Our target is an ACT domain-containing protein from Chloroflexota.

Here is its sequence: MAESRNMSQPPADDSRRIIVIVPNEAGALAQVTEALSEAKINIEAIDGRLAGELGVVSLSTSDDDAALLALLDSNLRAVTSDSIIFRLPDRPGALAGVARLFGDHQLNVRTIHIVHRLAGQAVVAVTTDDDNRARSLLDSDSLL

And here is the minibinder we start from: SEELEELAEKLSEAGFGINLFASIYRGGHKISEKIIEKMREIIRELEDIEEKISKYDSEELYEEAKDVLKKARELLKKLEEKRKKQ

Predicted structure:
């Protein structure tokens, strides 16, 4: 395998990560790693950080589709890093406000969904026709 | 009831899976057979959930189950078509 690879060729999608949103609690990281271990999926990179009451686990694996399925089967809330991931108060109108902001700035939403509701917050994943500009419009403290 | 609460939780988890796969579909990535097989599994689970919810006096939850199932079937069709073309 390694000897047969053309090292000058960048791997497809090697910058894409799996993002798992967990509570900021002891054992949350172990739950993620155990779900992947049980599915016999190799973790190739892992990074964790805290964002208030949330834990954000970023990882890449030997088989990202299988990893997403294993996490889903374990009721863990995972998305891919090619989405903008941000948090809002879990209140009526909060998401509508973001949609209006994007519309006012001529951004088209391609995908949007709630990843997790946790600690009074909604974690949202969105993709647009210009994600870099969309990120610049969002409150930097809301970005995960 | 405890069973109805459990069914609502299962419906919520199925809804999340459908939304995840919708984002993968729209993100332009190749659709693996694993995703197709999982979507078929989710639909079978949703059909069971809808049937069980229909036995309770909860019109709101039943209509939610019907809507989620409709969304799942539409997405599976799109995923299958995209996989055949790739």
């Amino acid at each position: 395998m390694a000897e047969s690879r053309n090292m000058s060729q960048p791997p497809a999608d090697d910058s894409r990560r799996i993002i798992v949103i967990v509570p900021n609690e002891a054992g949350a990281l172990a739950q993620v790693t155990e779900a992947l271990s049980e599915a016999k999926i190799n973790i190739e990179a892992i990074d964790g950080r805290l964002a208030g009451e949330l834990g954000v686990v970023s990882l890449s694996t030997s088989d990202d589709d299988a990893a997403l399925l294993a996490l889903l089967d374990s009721n863990l809330r995972a998305v891919t890093s090619d989405s903008i991931i941000f948090r809002l108060p879990d209140r009526p109108g909060a998401l509508a406000g973001v949609a209006r902001l994007f519309g006012d700035h001529q951004l088209n939403v391609r995908t949007i969904h709630i990843v997790h509701r946790l600690a009074g917050q909604a974690v949202v994943a969105v993709t647009t026709d210009d994600d870099n500009r969309a990120r610049s419009l969002l409150d930097s403290d809301s970005l995960l | 009831s405890e069973e109805l609460e459990e069914l609502a939780e299962k419906l919520s988890e199925a809804g999340f899976g459908i939304n995840l796969f919708a984002s993968i579909y729209r993100g332009g990535h190749k659709i693996s057979e694993k995703i197709i097989e999982k979507m078929r599994e989710i639909i079978r689970e949703l059909e069971d959930i809808e049937e069980k919810i229909s036995k309770y006096d909860s019109e709101e939850l039943y209509e939610e189950a019907k809507d989620v199932l409709k969304k799942a079937r539409e997405l599976l069709k799109k995923l299958e078509e995209k996989r055949k073309k790739q």

Every structure and every change in binding we discuss is a computer prediction, not a measurement.

## Step 1: Positions 16 and 17

With the starting design as our baseline, we try F16->W + G17->N in the binder's first helix. Computed binding goes down sharply. In the baseline, F16 nestles among the target's L72, R77, H113 and V115. The variant docks differently, with W16 against target residues including N24, L29 and L50, and N17 hydrogen-bonded to the backbone of target G48. Perhaps the original site cannot fit the larger pair.

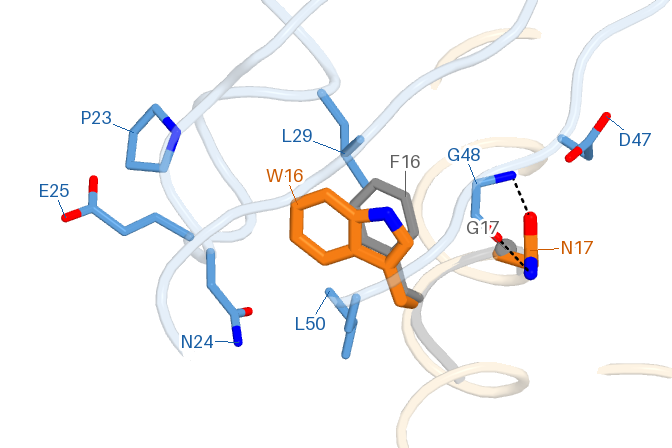
F16->W + G17->N near target N24, L29, G48 and L50, with the old binder laid onto the new pose, old side chains gray, new ones orange and target residues blue. Each close-up shows one of several predicted models, with close polar atoms joined by dashes; some don't hold up in repeat predictions, and the text doesn't count them.

## Step 2: Positions 13 and 16

Next comes E13->L + F16->Q, and predicted affinity falls steeply. The binder's E13 touches target N75 and forms a salt bridge with R77. Leucine cannot supply that charge, and glutamine gives up the aromatic ring at 16. Either loss could matter, but the variant has no reliable placement to inspect.

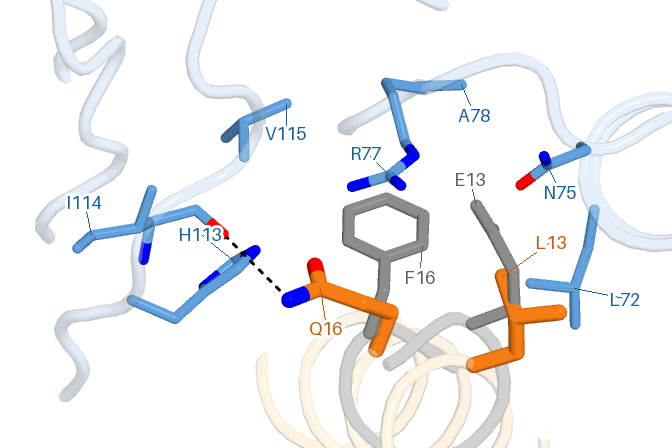
E13->L + F16->Q beside the target's L72, N75, R77 and H113.

## Step 3: Positions 16 and 19

F16->Y + N19->S is expected to hurt a great deal. Tyrosine keeps the target's L72, R77 and V115, loses H113, and adds a hydrogen bond to the backbone of A78. Serine touches target H113, as asparagine does, while binder K34 slips off target A66. These modest changes don't readily explain so large a drop.

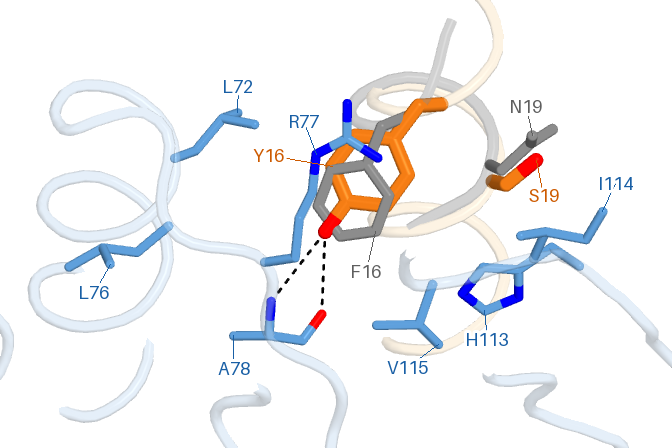
F16->Y + N19->S among target L72, R77, A78, H113 and V115.

## Step 4: Positions 20 and 38

Now we change both helices with L20->R + K38->D. Computed binding goes far down, and the binder's position becomes uncertain. In the baseline, L20 grazes target A78, V79 and H113, while K38 lies against target L69 and pairs with D73. Plausibly, arginine brings charge into a largely nonpolar spot, and aspartate turns an attraction into a repulsion.

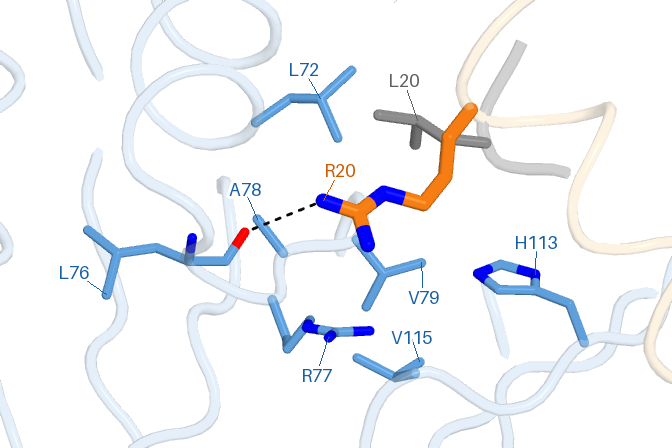
L20->R with the target's L72, A78, V79 and H113.

## Step 5: Positions 13 and 26

With E13->D + R26->K, predicted affinity is about unchanged. Both mutations preserve charge. The shorter D13 still pairs with target R77, though it lets go of N75. K26 stays against target T111 but lacks arginine's hydrogen bond to the R110 backbone. Those lost contacts look dispensable here, but with nothing gained, we keep the baseline.

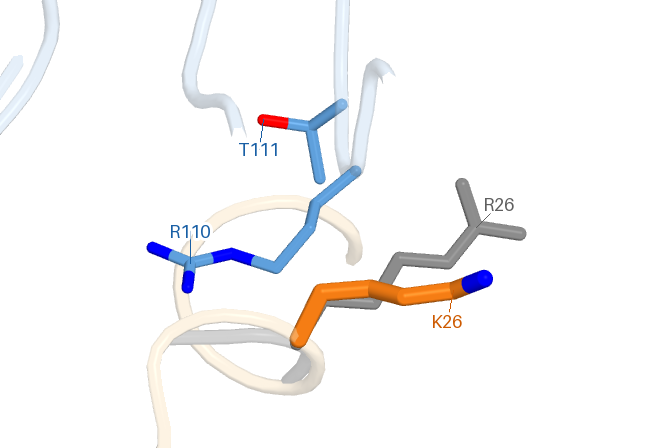
R26->K next to target R110 and T111.

## Step 6: Positions 16 and 29

F16->M + H29->N sends computed binding down heavily. H29, in the binder's loop, hydrogen-bonds to the target's R16 and D82. Asparagine may not bridge the same partners, and flexible methionine may be a poor substitute for a flat ring at 16. Without a trustworthy pose, both ideas remain guesses.

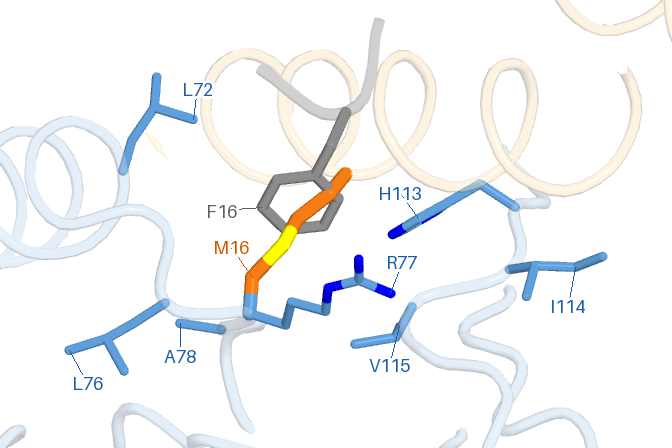
F16->M beside target L72, R77, H113 and V115.

## Step 7: Positions 16 and 38

We try F16->Y + K38->G, and predicted affinity falls a long way. No dependable arrangement emerges. Glycine removes the side chain that reaches target L69 and D73, and it tends to loosen helices. Tyrosine at 16 also features in the drop at step 3, so we cannot blame glycine alone.

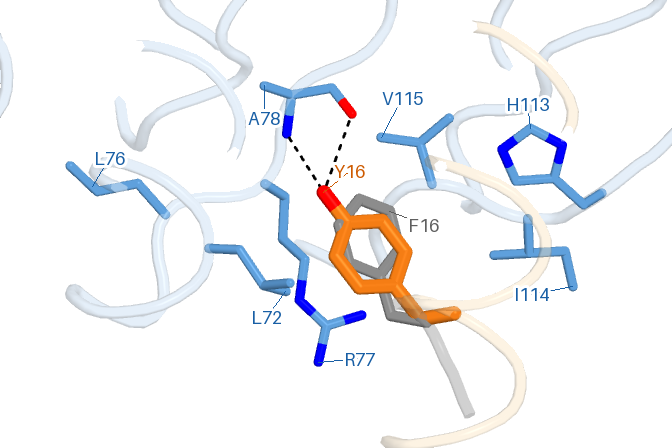
F16->Y with target L72, R77, A78 and V115.

## Step 8: Positions 13 and 19

The pair E13->D + N19->F is expected to hurt badly. Since D13 is tolerated in step 5, suspicion falls on position 19, where the binder's asparagine rests against target H113. A phenyl ring may be too bulky there, although the predicted complex is too uncertain to show a clash.

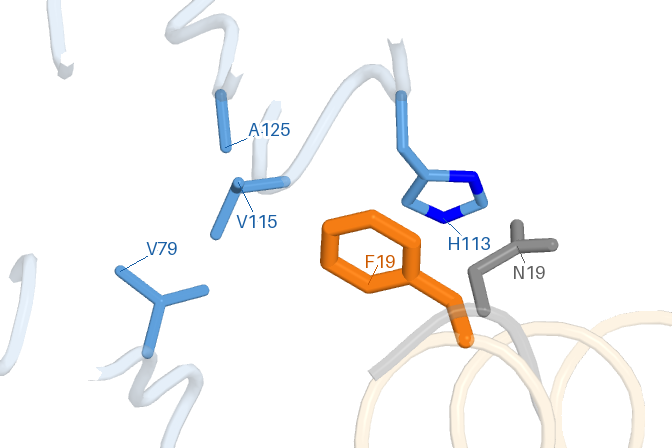
N19->F near the target's V79, H113, V115 and A125.

## Step 9: Positions 16 and 19

With F16->L + N19->R, computed binding goes down substantially. Both original residues touch target H113, so we disturb that patch twice. Leucine is hydrophobic but lacks an aromatic face, and arginine is much longer than asparagine. Poor fit is a reasonable inference, though we have no reliable new contacts.

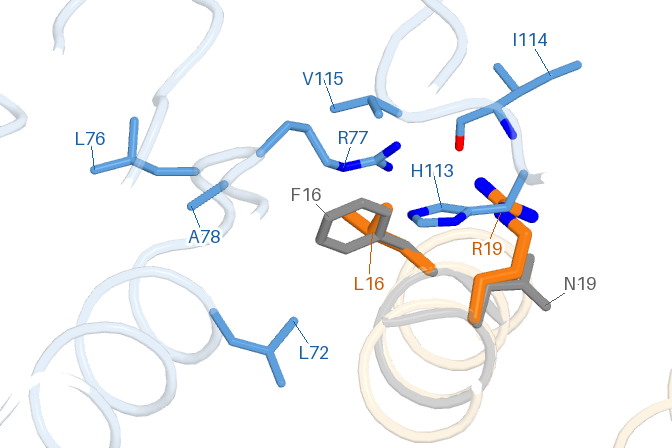
F16->L + N19->R laid onto the earlier design's pose, near target L72, R77, H113 and V115.

## Step 10: Positions 13 and 34

E13->D + K34->M leaves predicted affinity roughly level. D13 again holds the salt bridge to target R77. On the binder's second helix, methionine gives up lysine's salt bridge to target D63, keeps A66 and reaches L69. Added nonpolar contact may offset the lost charge pair. The baseline stays.

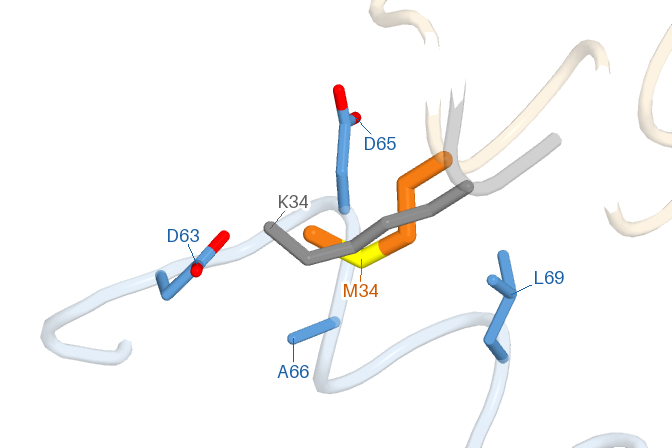
K34->M facing target D63, D65, A66 and L69.

## Step 11: Positions 20 and 23

Next is L20->Q + S23->Q, and predicted affinity falls sharply. Where this variant sits is unclear. Binder position 20 turns polar near target V79, echoing step 4, and the small serine against target T111 grows longer. Lost hydrophobic character or crowding could be responsible.

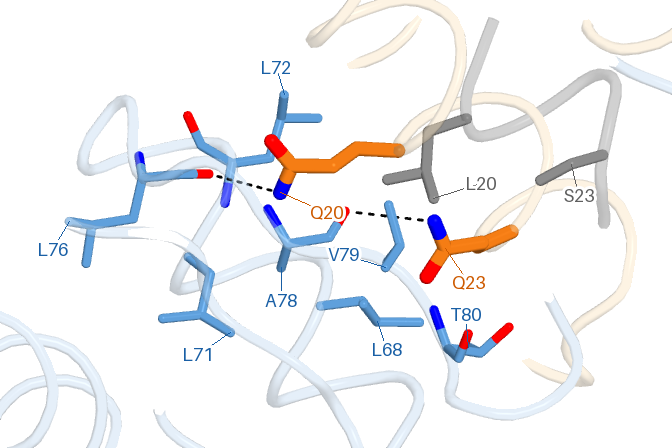
L20->Q + S23->Q with target L68, L72, A78 and V79.

## Step 12: Positions 16 and 19

Now take F16->H + N19->G. Computed binding goes up. Histidine keeps a flat ring against the target's R77 and V115, and hydrogen-bonds to both H113 and the A78 backbone. Glycine only brushes target H113, perhaps leaving room for the helix to settle.

Elsewhere, binder L20 gains target L68 and L72, binder E9 takes over the R77 salt bridge from E13, and binder R26 loses its bond to the R110 backbone. We cannot divide the credit, and both mutations enter the new baseline.

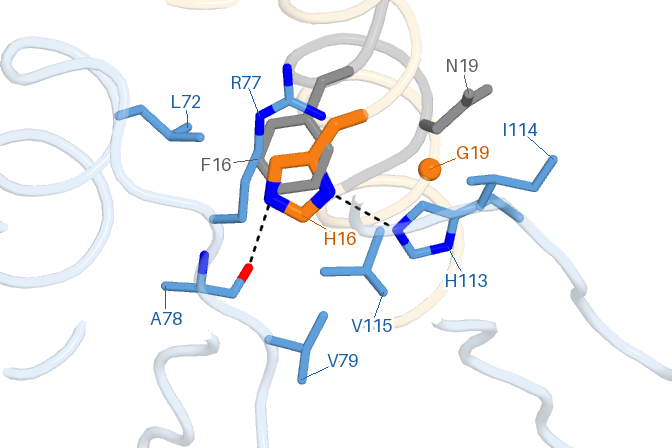
F16->H + N19->G among target R77, A78, H113 and V115.

## Step 13: Positions 15 and 16

G15->L + H16->M is expected to hurt severely. Methionine cannot reproduce histidine's hydrogen bonds to target A78 and H113, and leucine adds bulk where the binder's G15 skims H113. Either might unseat the helix, but the prediction offers no firm pose.

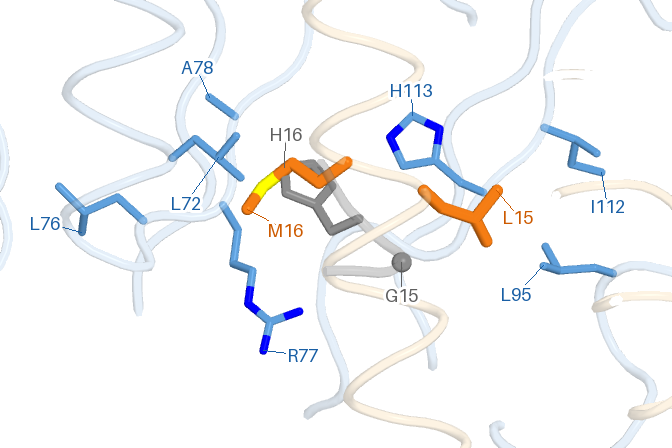
G15->L + H16->M near target R77, A78, L95 and H113.

## Step 14: Positions 13 and 26

With E13->N + R26->Y, predicted affinity rises. In this baseline, E13 merely touches target N75, whereas asparagine's amide adds a hydrogen bond to it. Tyrosine lies against target R110 as well as T111, which the arginine already reaches. Each old side chain has lost a polar partner at step 12, which may make it cheap to replace. We carry both mutations forward.

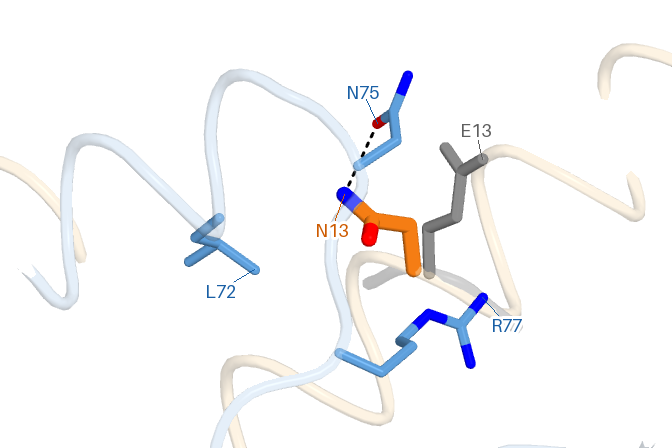
E13->N beside the target's L72, N75 and R77.

## Step 15: Positions 16 and 20

H16->F + L20->A takes computed binding down steeply. Phenylalanine touches a broad patch of target, including L72, V79 and V115, but loses the hydrogen bonds to A78 and H113. Alanine pulls back from target L68 and V79. Broad contact at 16 apparently cannot cover these combined losses, even with a new hydrogen bond from binder S23 to target S83.

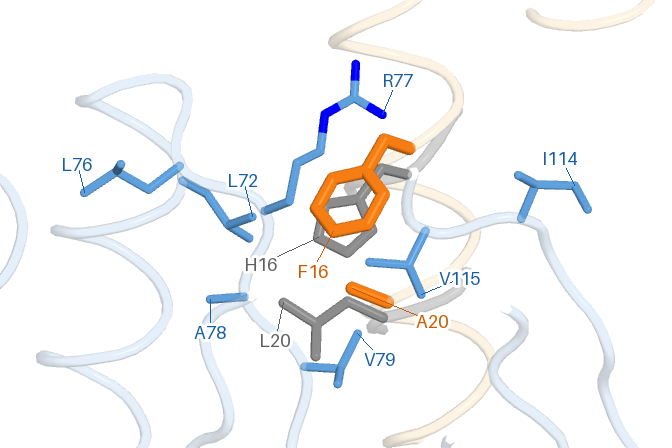
H16->F + L20->A with target L72, R77, A78, V79 and V115.

## Step 16: Positions 34 and 42

On the second helix we try K34->L + I42->R, and predicted affinity falls greatly. Leucine trades the salt bridge to target D63 for contact with A66 and L69, much like the methionine tolerated in step 10. Arginine gains a salt bridge to target D73. These contacts don't explain the loss; possibly I42 helps support the binder's own fold.

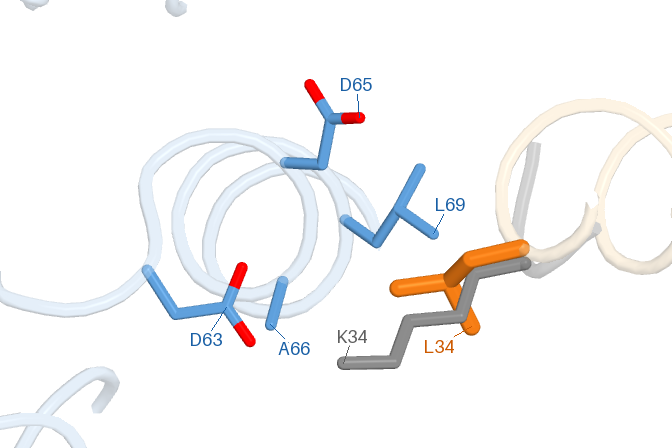
K34->L facing target D63, D65, A66 and L69.

## Step 17: Positions 19 and 22

G19->L + A22->Y is expected to hurt considerably. Leucine presses against target H113, while tyrosine finds no lasting partner. Meanwhile, binder H16 loses its hydrogen bond to H113, and binder L20 loses target V79. This suggests that bulk at 19 disrupts its neighbors, though tyrosine may contribute.

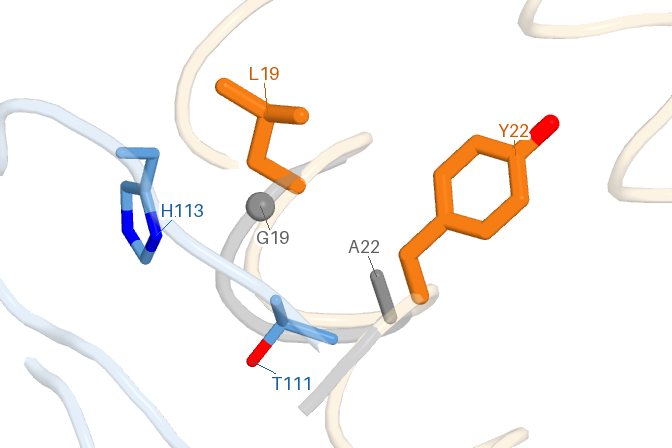
G19->L + A22->Y next to target T111 and H113.

## Step 18: Positions 26 and 27

After Y26->T + G27->K, computed binding holds about steady. Lysine hydrogen-bonds to the backbone of target D82, touches T127 and pairs with D131. However, threonine gives up target R110, and binder I35 leaves target D65. Gains and losses seem to cancel, so we keep neither mutation.

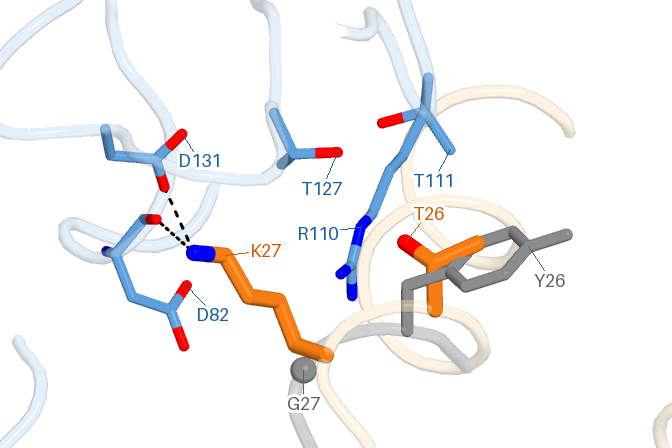
Y26->T + G27->K among target D82, R110, T111, T127 and D131.

## Step 19: Positions 13 and 24

We turn to N13->W + I24->M, and predicted affinity rises. Tryptophan stays against target N75 and reaches L72, exchanging the hydrogen bond to N75 for one to the L72 backbone. Methionine settles onto target L68, which isoleucine only grazes.

Farther along, the backbone of binder G27 bonds to target R16 and binder I35 moves onto target L69, while links to target D63 and D65 disappear. Better coverage of the target's leucines plausibly outweighs those losses. We keep both mutations.

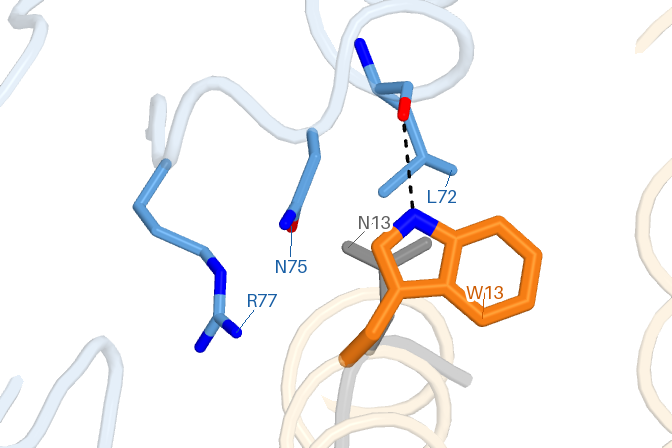
N13->W beside target L72, N75 and R77.

## What this target asks of a binder

The best design combines steps 12, 14 and 19, giving E13->W + F16->H + N19->G + I24->M + R26->Y relative to the start. Its computed binding is far higher, and its interface is predicted with confidence.

Here is its sequence: SEELEELAEKLSWAGHGIGLFASMYYGGHKISEKIIEKMREIIRELEDIEEKISKYDSEELYEEAKDVLKKARELLKKLEEKRKKQ

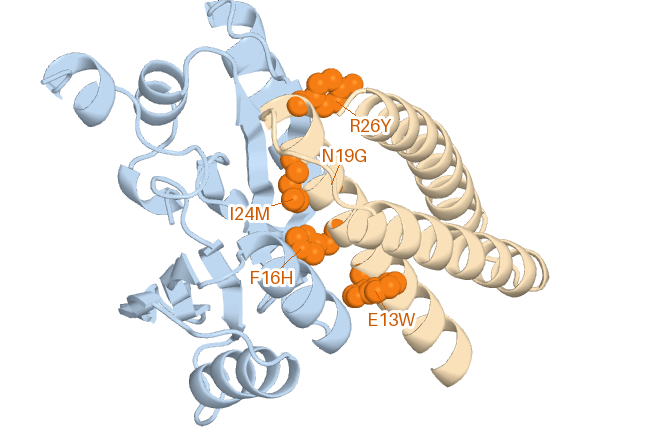
The whole final complex, with the target pale blue, the binder pale orange and side chains that differ from the start as orange spheres.

Because the mutations come in pairs, our lessons about single positions are inferences. At the center, the predictions favor a compact ring that can hydrogen-bond at binder position 16: histidine, engaging target A78 and H113, accompanied by glycine at 19.

Around it, they favor hydrophobic side chains, with binder W13, L20, F21, M24 and I35 covering target L68, L69, L72 and V79, and tyrosine at 26 beside target T111. Polar partners complete the interface: binder E9 and S12 meet target R77, binder H29 meets target R16 and D82, and binder K38 meets target D73.

The predictions argue against bulk at 19, a polar or very small residue at 20, and replacing H16 or K38. They also give us little reason to chase extra salt bridges, since the variants adding them at 27 and 42 bring no gain in computed binding.